Researcher: The target is a lipoprotein from Lentzea, possibly a single domain of it. The site is a mostly helical surface, and the binder is a nanobody.

Target sequence: MRLTLLAVVTVLTGCTTPEPPPVPRVTTSVEFPADEWDRRFDAAQRTPHPCGPATARSPECADWISAQADLVSALSAALRSREDSSRYSRTLAGIVKVLQSREAYTECGTDDTDCWRHAWQVNLASLALRTTLHDDHTR

Starting nanobody: QVQLQESGGGLVQAGGSLRLSCAASGSISSLRNIGWYRQAPGKQRELVAVIYGGQPLSADSVKGRFTISRDNAKNTVYLQMDSLRPEDTAVYYCNALGRGSSFEHYWGQGTQVTVSS

Modeller: All structures and outcomes here are predicted, not measured, and real binding may differ. Numbering is sequential along each chain rather than following an antibody scheme.

Researcher: We begin in CDR2 with asparagine in place of Gly53, which has no steady target contact. I claim this makes a better binder. Agree or disagree?

Modeller: Disagree; predicted binding is about equal. Asn53 only brushes target Gln45, Arg46 and Thr47, probably too lightly to matter. The starting design remains the incumbent, the best so far, on which each trial builds.

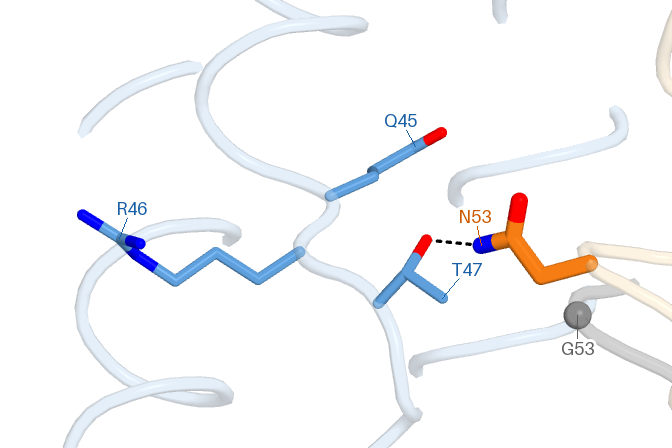
Asparagine (orange) in place of Gly53 (gray), with target Gln45, Arg46 and Thr47 (blue). The close-ups each come from a single predicted structure, whose polar contacts are dashed; the text counts only contacts that most of the models share.

Researcher: CDR3's Phe103 rests against target Ala34, Asp35, Asp38, Leu133 and His134. How does tyrosine in its place affect the bound state?

Modeller: Its modelled stability is essentially unaltered. Tyr103 hydrogen-bonds to the backbone of target His134 but loses Leu133, perhaps an even trade.

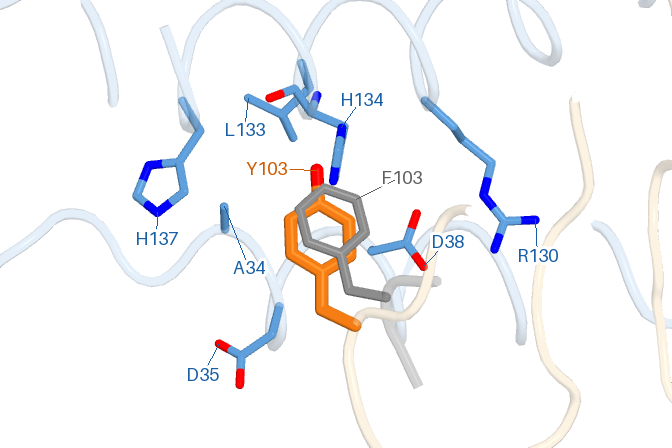
Tyrosine in place of Phe103, with target Ala34, Asp38, Leu133 and His134.

Researcher: CDR3's Leu97 grazes target Arg130. Does tryptophan in its place gain or lose affinity?

Modeller: Neither; predicted affinity hardly moves. The larger ring lies against target Asp38 and Arg130, so extra contact alone seems insufficient.

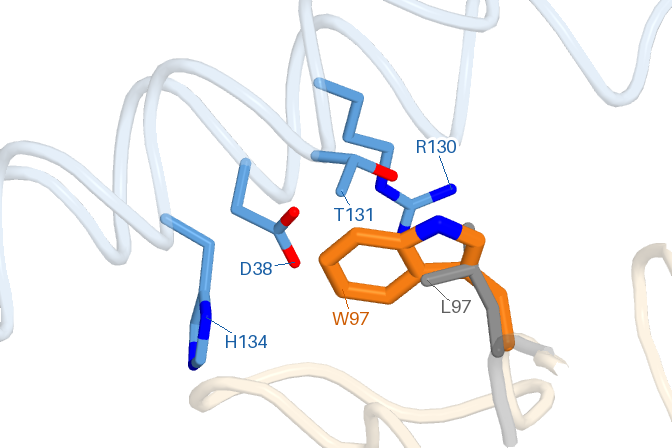
Tryptophan in place of Leu97, with target Asp38 and Arg130.

Researcher: CDR3's His105 sits against target Thr131 and His134. Is complex formation favoured or disfavoured by threonine in its place?

Modeller: Strongly favoured in the prediction, and this becomes the incumbent. Thr105 only skims target His134, Asp35's distant counterpart Asp135, and Thr138. However, binder Leu97 now meets Thr131 and His134, and binder Phe103 reaches Phe32, although some contacts elsewhere disappear. The smaller side chain may let its neighbours settle against the target.

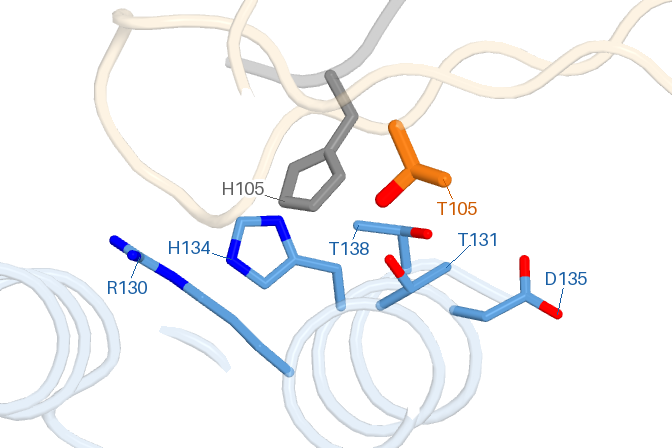
Threonine in place of His105, with target Thr131, His134, Asp135 and Thr138.

Researcher: Binder Phe103 now touches target Phe32, Ala34, Asp38, Leu133, His134 and His137. I claim tyrosine in its place beats this incumbent. Agree?

Modeller: Disagree; it is predicted to bind far worse. Tyr103 loses Phe32, Leu133 and His137. The hydroxyl tolerated earlier may not fit once the ring sits snugly in this partly hydrophobic patch.

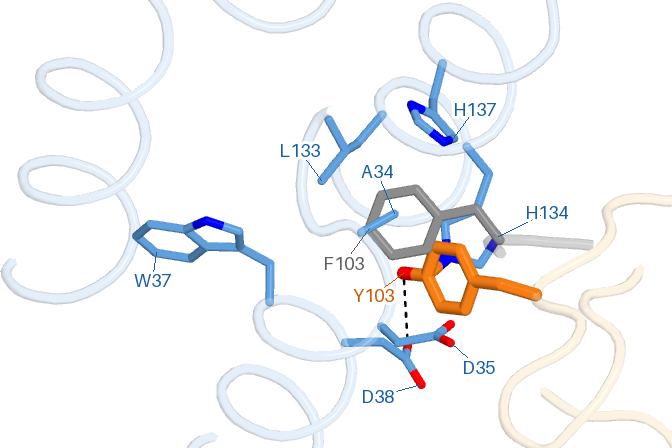
Tyrosine in place of Phe103, with target Ala34, Leu133, His134 and His137.

Researcher: CDR3's Ser102 lightly touches target Ala34, Asp35, His137 and Thr138. What does proline in its place do to the bound state?

Modeller: It greatly destabilises the modelled complex. Pro102 merely brushes Asp35, and binder Leu97 and Phe103 lose their recently gained contacts. Proline's constrained backbone probably reshapes the loop.

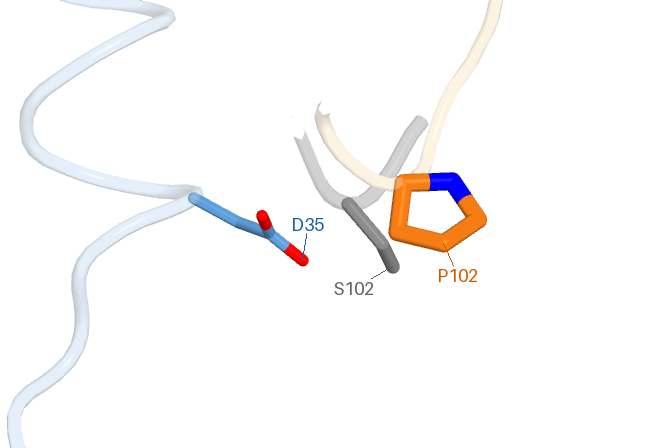
Proline in place of Ser102, with target Asp35 and the old binder overlaid on the new pose.

Researcher: CDR2's Tyr52 contacts target Gln45, Thr47 and Leu127, hydrogen-bonding to Gln45's backbone. Tell me whether asparagine in its place gains or loses affinity.

Modeller: Neither; computed affinity is similar. Asn52 keeps the backbone bond and Leu127, which binder Val50 now also touches, so the ring appears dispensable.

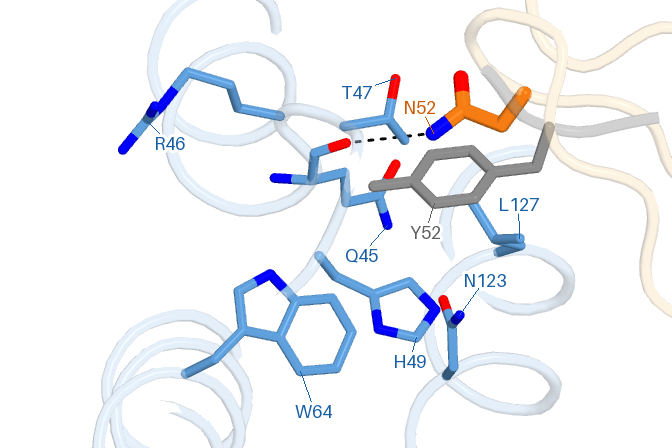
Asparagine in place of Tyr52, with target Gln45, Thr47 and Leu127.

Researcher: CDR1's Asn33 just reaches target Gln45, Leu127 and Arg130. Does tryptophan in its place favour complex formation?

Modeller: Formation is predicted to be disfavoured. Trp33 presses against Leu127 and Arg130, but binder Leu97 loses target Thr131. The bulk may disturb the seating of CDR3.

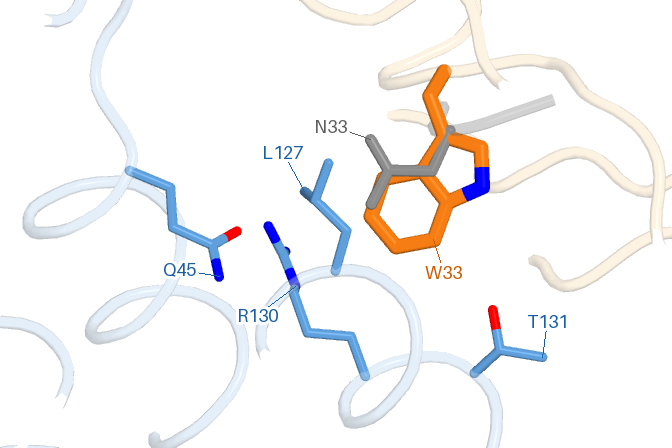
Tryptophan in place of Asn33, with target Leu127, Arg130 and Thr131.

Researcher: CDR3's Asn95 grazes target Thr131. Suppose I claim serine in its place improves binding.

Modeller: I disagree; predicted binding is far worse, with no reliable pose. Serine may be too short to support this region, but such a faint original contact hardly explains the loss.

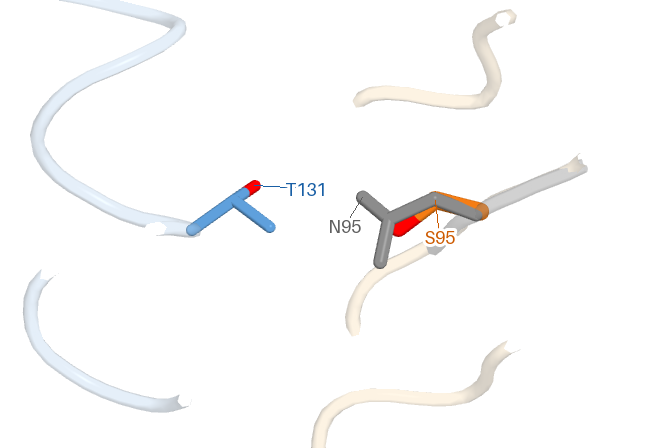
Serine in place of Asn95, with target Thr131.

Researcher: How would you characterise the bound state with glutamate in place of Asn33, which still skims target Gln45, Leu127 and Arg130?

Modeller: Severely destabilised, by the prediction. No dependable pose emerges, so the reason is uncertain. Partly burying a negative charge could be costly, even near target Arg130.

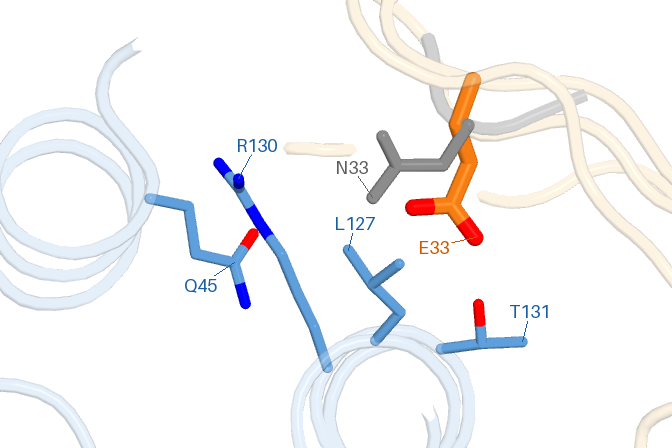
Glutamate in place of Asn33, overlaid on the earlier design's pose, with target Leu127, Arg130 and Thr131.

Researcher: Starting from those same light contacts, does glutamine in place of Asn33 gain or lose affinity?

Modeller: It gains predicted affinity and joins Thr105 in the incumbent. Gln33 hydrogen-bonds to target Thr131 and the backbone of Leu127. Binder Asn95 also bonds to Thr131, and binder Arg32 meets Asp38. Glutamine reaches farther than asparagine, is slimmer than tryptophan and, unlike glutamate, is neutral and can donate hydrogen bonds, which plausibly explains the series.

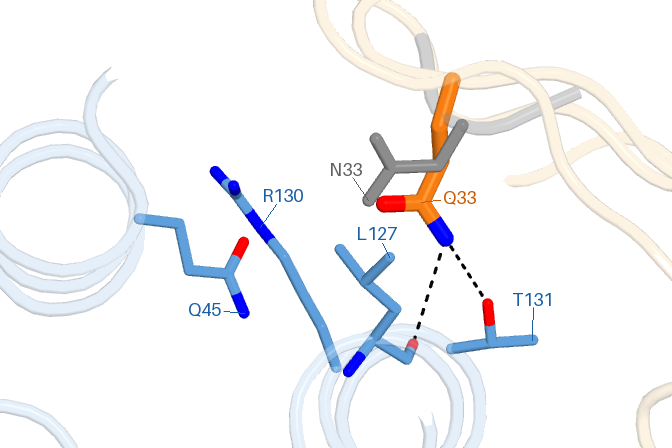
Glutamine in place of Asn33, with target Leu127 and Thr131.

Researcher: Binder Tyr52 still touches target Gln45, Thr47 and Leu127. On this incumbent, is complex formation favoured or disfavoured by asparagine in its place?

Modeller: Neither, to any clear degree, in the prediction. The Gln45 backbone bond and Leu127 contact survive again, which may suffice. The backbones of binder Phe103 and Glu104 add bonds to target His134 without evident benefit.

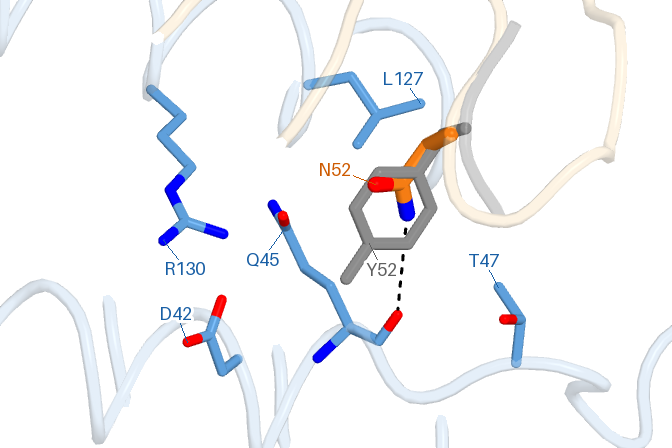
Asparagine in place of Tyr52, with target Asp42, Gln45, Thr47 and Leu127.

Researcher: Binder Thr105 now rests against target His134 and hydrogen-bonds to it. My claim is that restoring histidine in its place improves binding. Agree?

Modeller: Disagree; it is expected to bind far worse. There is no trustworthy pose to inspect, but the result fits the idea that histidine crowds this spot.

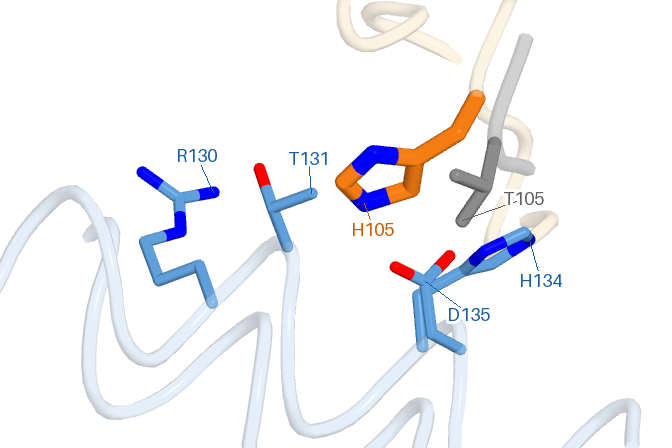
Histidine in place of Thr105, with target Thr131, His134 and Asp135.

Researcher: CDR2's Leu57 lies against target Asn123, Leu124 and Leu127. How does asparagine in its place affect the bound state?

Modeller: Computed stability is about the same. Asn57 touches target Trp120 and Leu127 and hydrogen-bonds to Asn123. Elsewhere, binder Tyr52 switches its bond from Gln45 to Asp42, while binder Ser102 and Thr105 lose theirs. Gains and losses probably cancel.

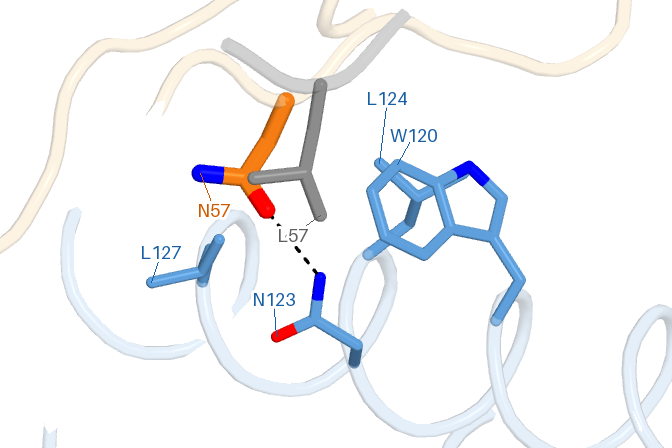
Asparagine in place of Leu57, with target Trp120, Asn123, Leu124 and Leu127.

Researcher: CDR3's Ser101 brushes target Asp35. Does threonine in its place gain or lose affinity?

Modeller: Neither; expected affinity is roughly level. Thr101 sits more fully against Asp35, but an extra methyl beside a charged residue probably offers little.

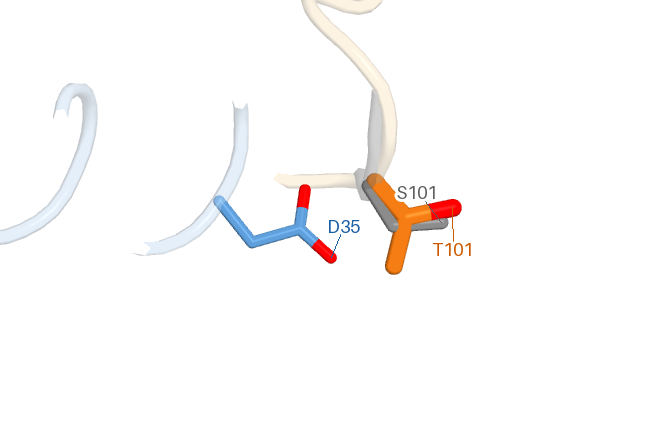
Threonine in place of Ser101, with target Asp35.

Researcher: Binder Phe103 retains its patch, including target Phe32, Leu133 and His137. With Gln33 in the binder, does tyrosine in place of Phe103 favour complex formation?

Modeller: It disfavours it in the model. Tyr103 bonds to the backbone of target Ala34 but again loses Phe32, Leu133 and His137. The bond apparently cannot repay the lost packing.

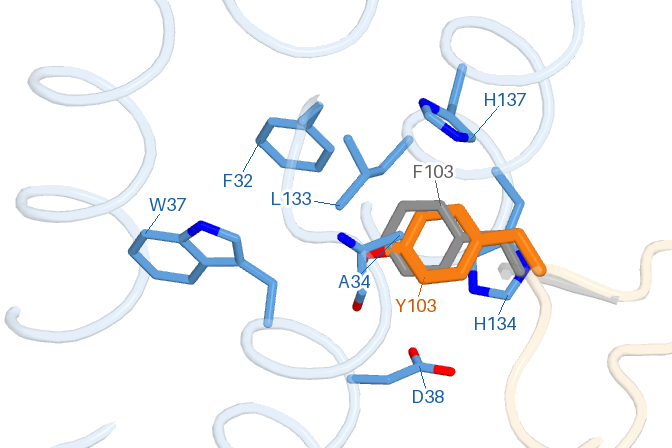
Tyrosine in place of Phe103, with target Phe32, Ala34, Leu133 and His137.

Researcher: Binder Ser102 now hydrogen-bonds through its backbone to target Asp35. I claim leucine in its place makes a better binder. Agree?

Modeller: Disagree; predicted binding is worse. Leu102 contacts target Ala34 and Leu133, and its backbone bond moves to Asp38. Like proline, it may pull the loop from a better arrangement.

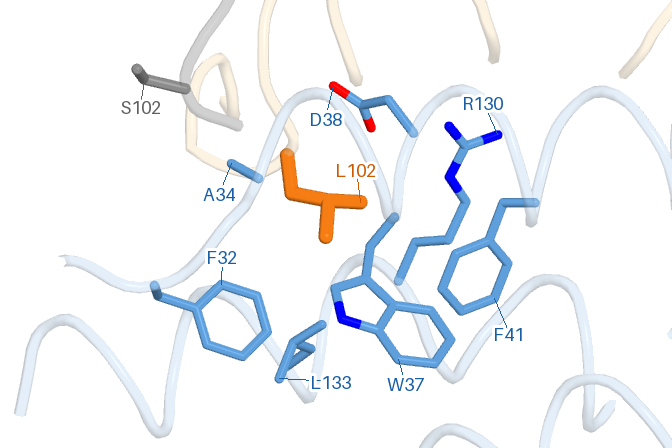
Leucine in place of Ser102, with target Ala34, Asp38 and Leu133 and the old binder overlaid on the new pose.

Researcher: Does arginine in place of Tyr52, which contacts target Gln45, Thr47 and Leu127, gain or lose affinity?

Modeller: Neither; modelled affinity stays about level. Arg52 keeps the Gln45 backbone bond and forms a salt bridge with target Asp42. Repulsion from target Arg130 and the loss of binder Asn95's bond to Thr131 may offset that.

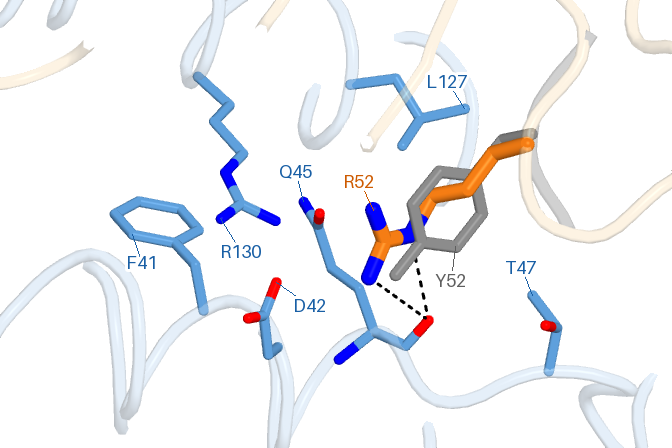
Arginine in place of Tyr52, with target Asp42, Gln45 and Arg130.

Researcher: Which design is best overall?

Modeller: The one with threonine in place of His105 and glutamine in place of Asn33. It is predicted to bind far better than the start, with a confidently modelled interface.

Final nanobody: QVQLQESGGGLVQAGGSLRLSCAASGSISSLRQIGWYRQAPGKQRELVAVIYGGQPLSADSVKGRFTISRDNAKNTVYLQMDSLRPEDTAVYYCNALGRGSSFETYWGQGTQVTVSS

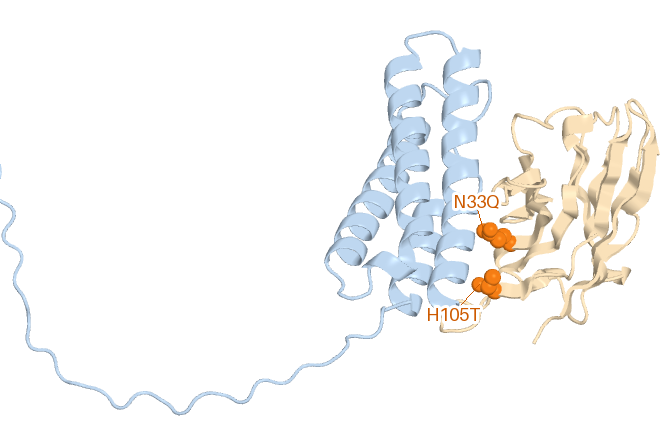
The final complex, with the target pale blue, the binder pale orange and binder Gln33 and Thr105 as orange spheres.

Researcher: What does this target want from a binder?

Modeller: The predictions favour a close fit along the target helix bearing Leu127, Thr131 and His134. On the binder, that means glutamine at 33, joining Tyr37 and Asn95 in hydrogen-bonding to Thr131, and a compact threonine at 105, with Leu97 packed nearby. They favour phenylalanine at 103 for the patch around target Phe32, Leu133 and His137, and serine at 102. Binder Arg32 pairs with target Asp38 and Asp42, though neither it nor Tyr37 is tested by an edit.

Binder positions 52, 53, 57 and 101 tolerate the edits tried, with every replacement at 52 keeping the bond to target Gln45's backbone. The predictions disfavour histidine at 105, tryptophan or glutamate at 33, serine at 95, proline or leucine at 102 and, once Thr105 is present, tyrosine at 103.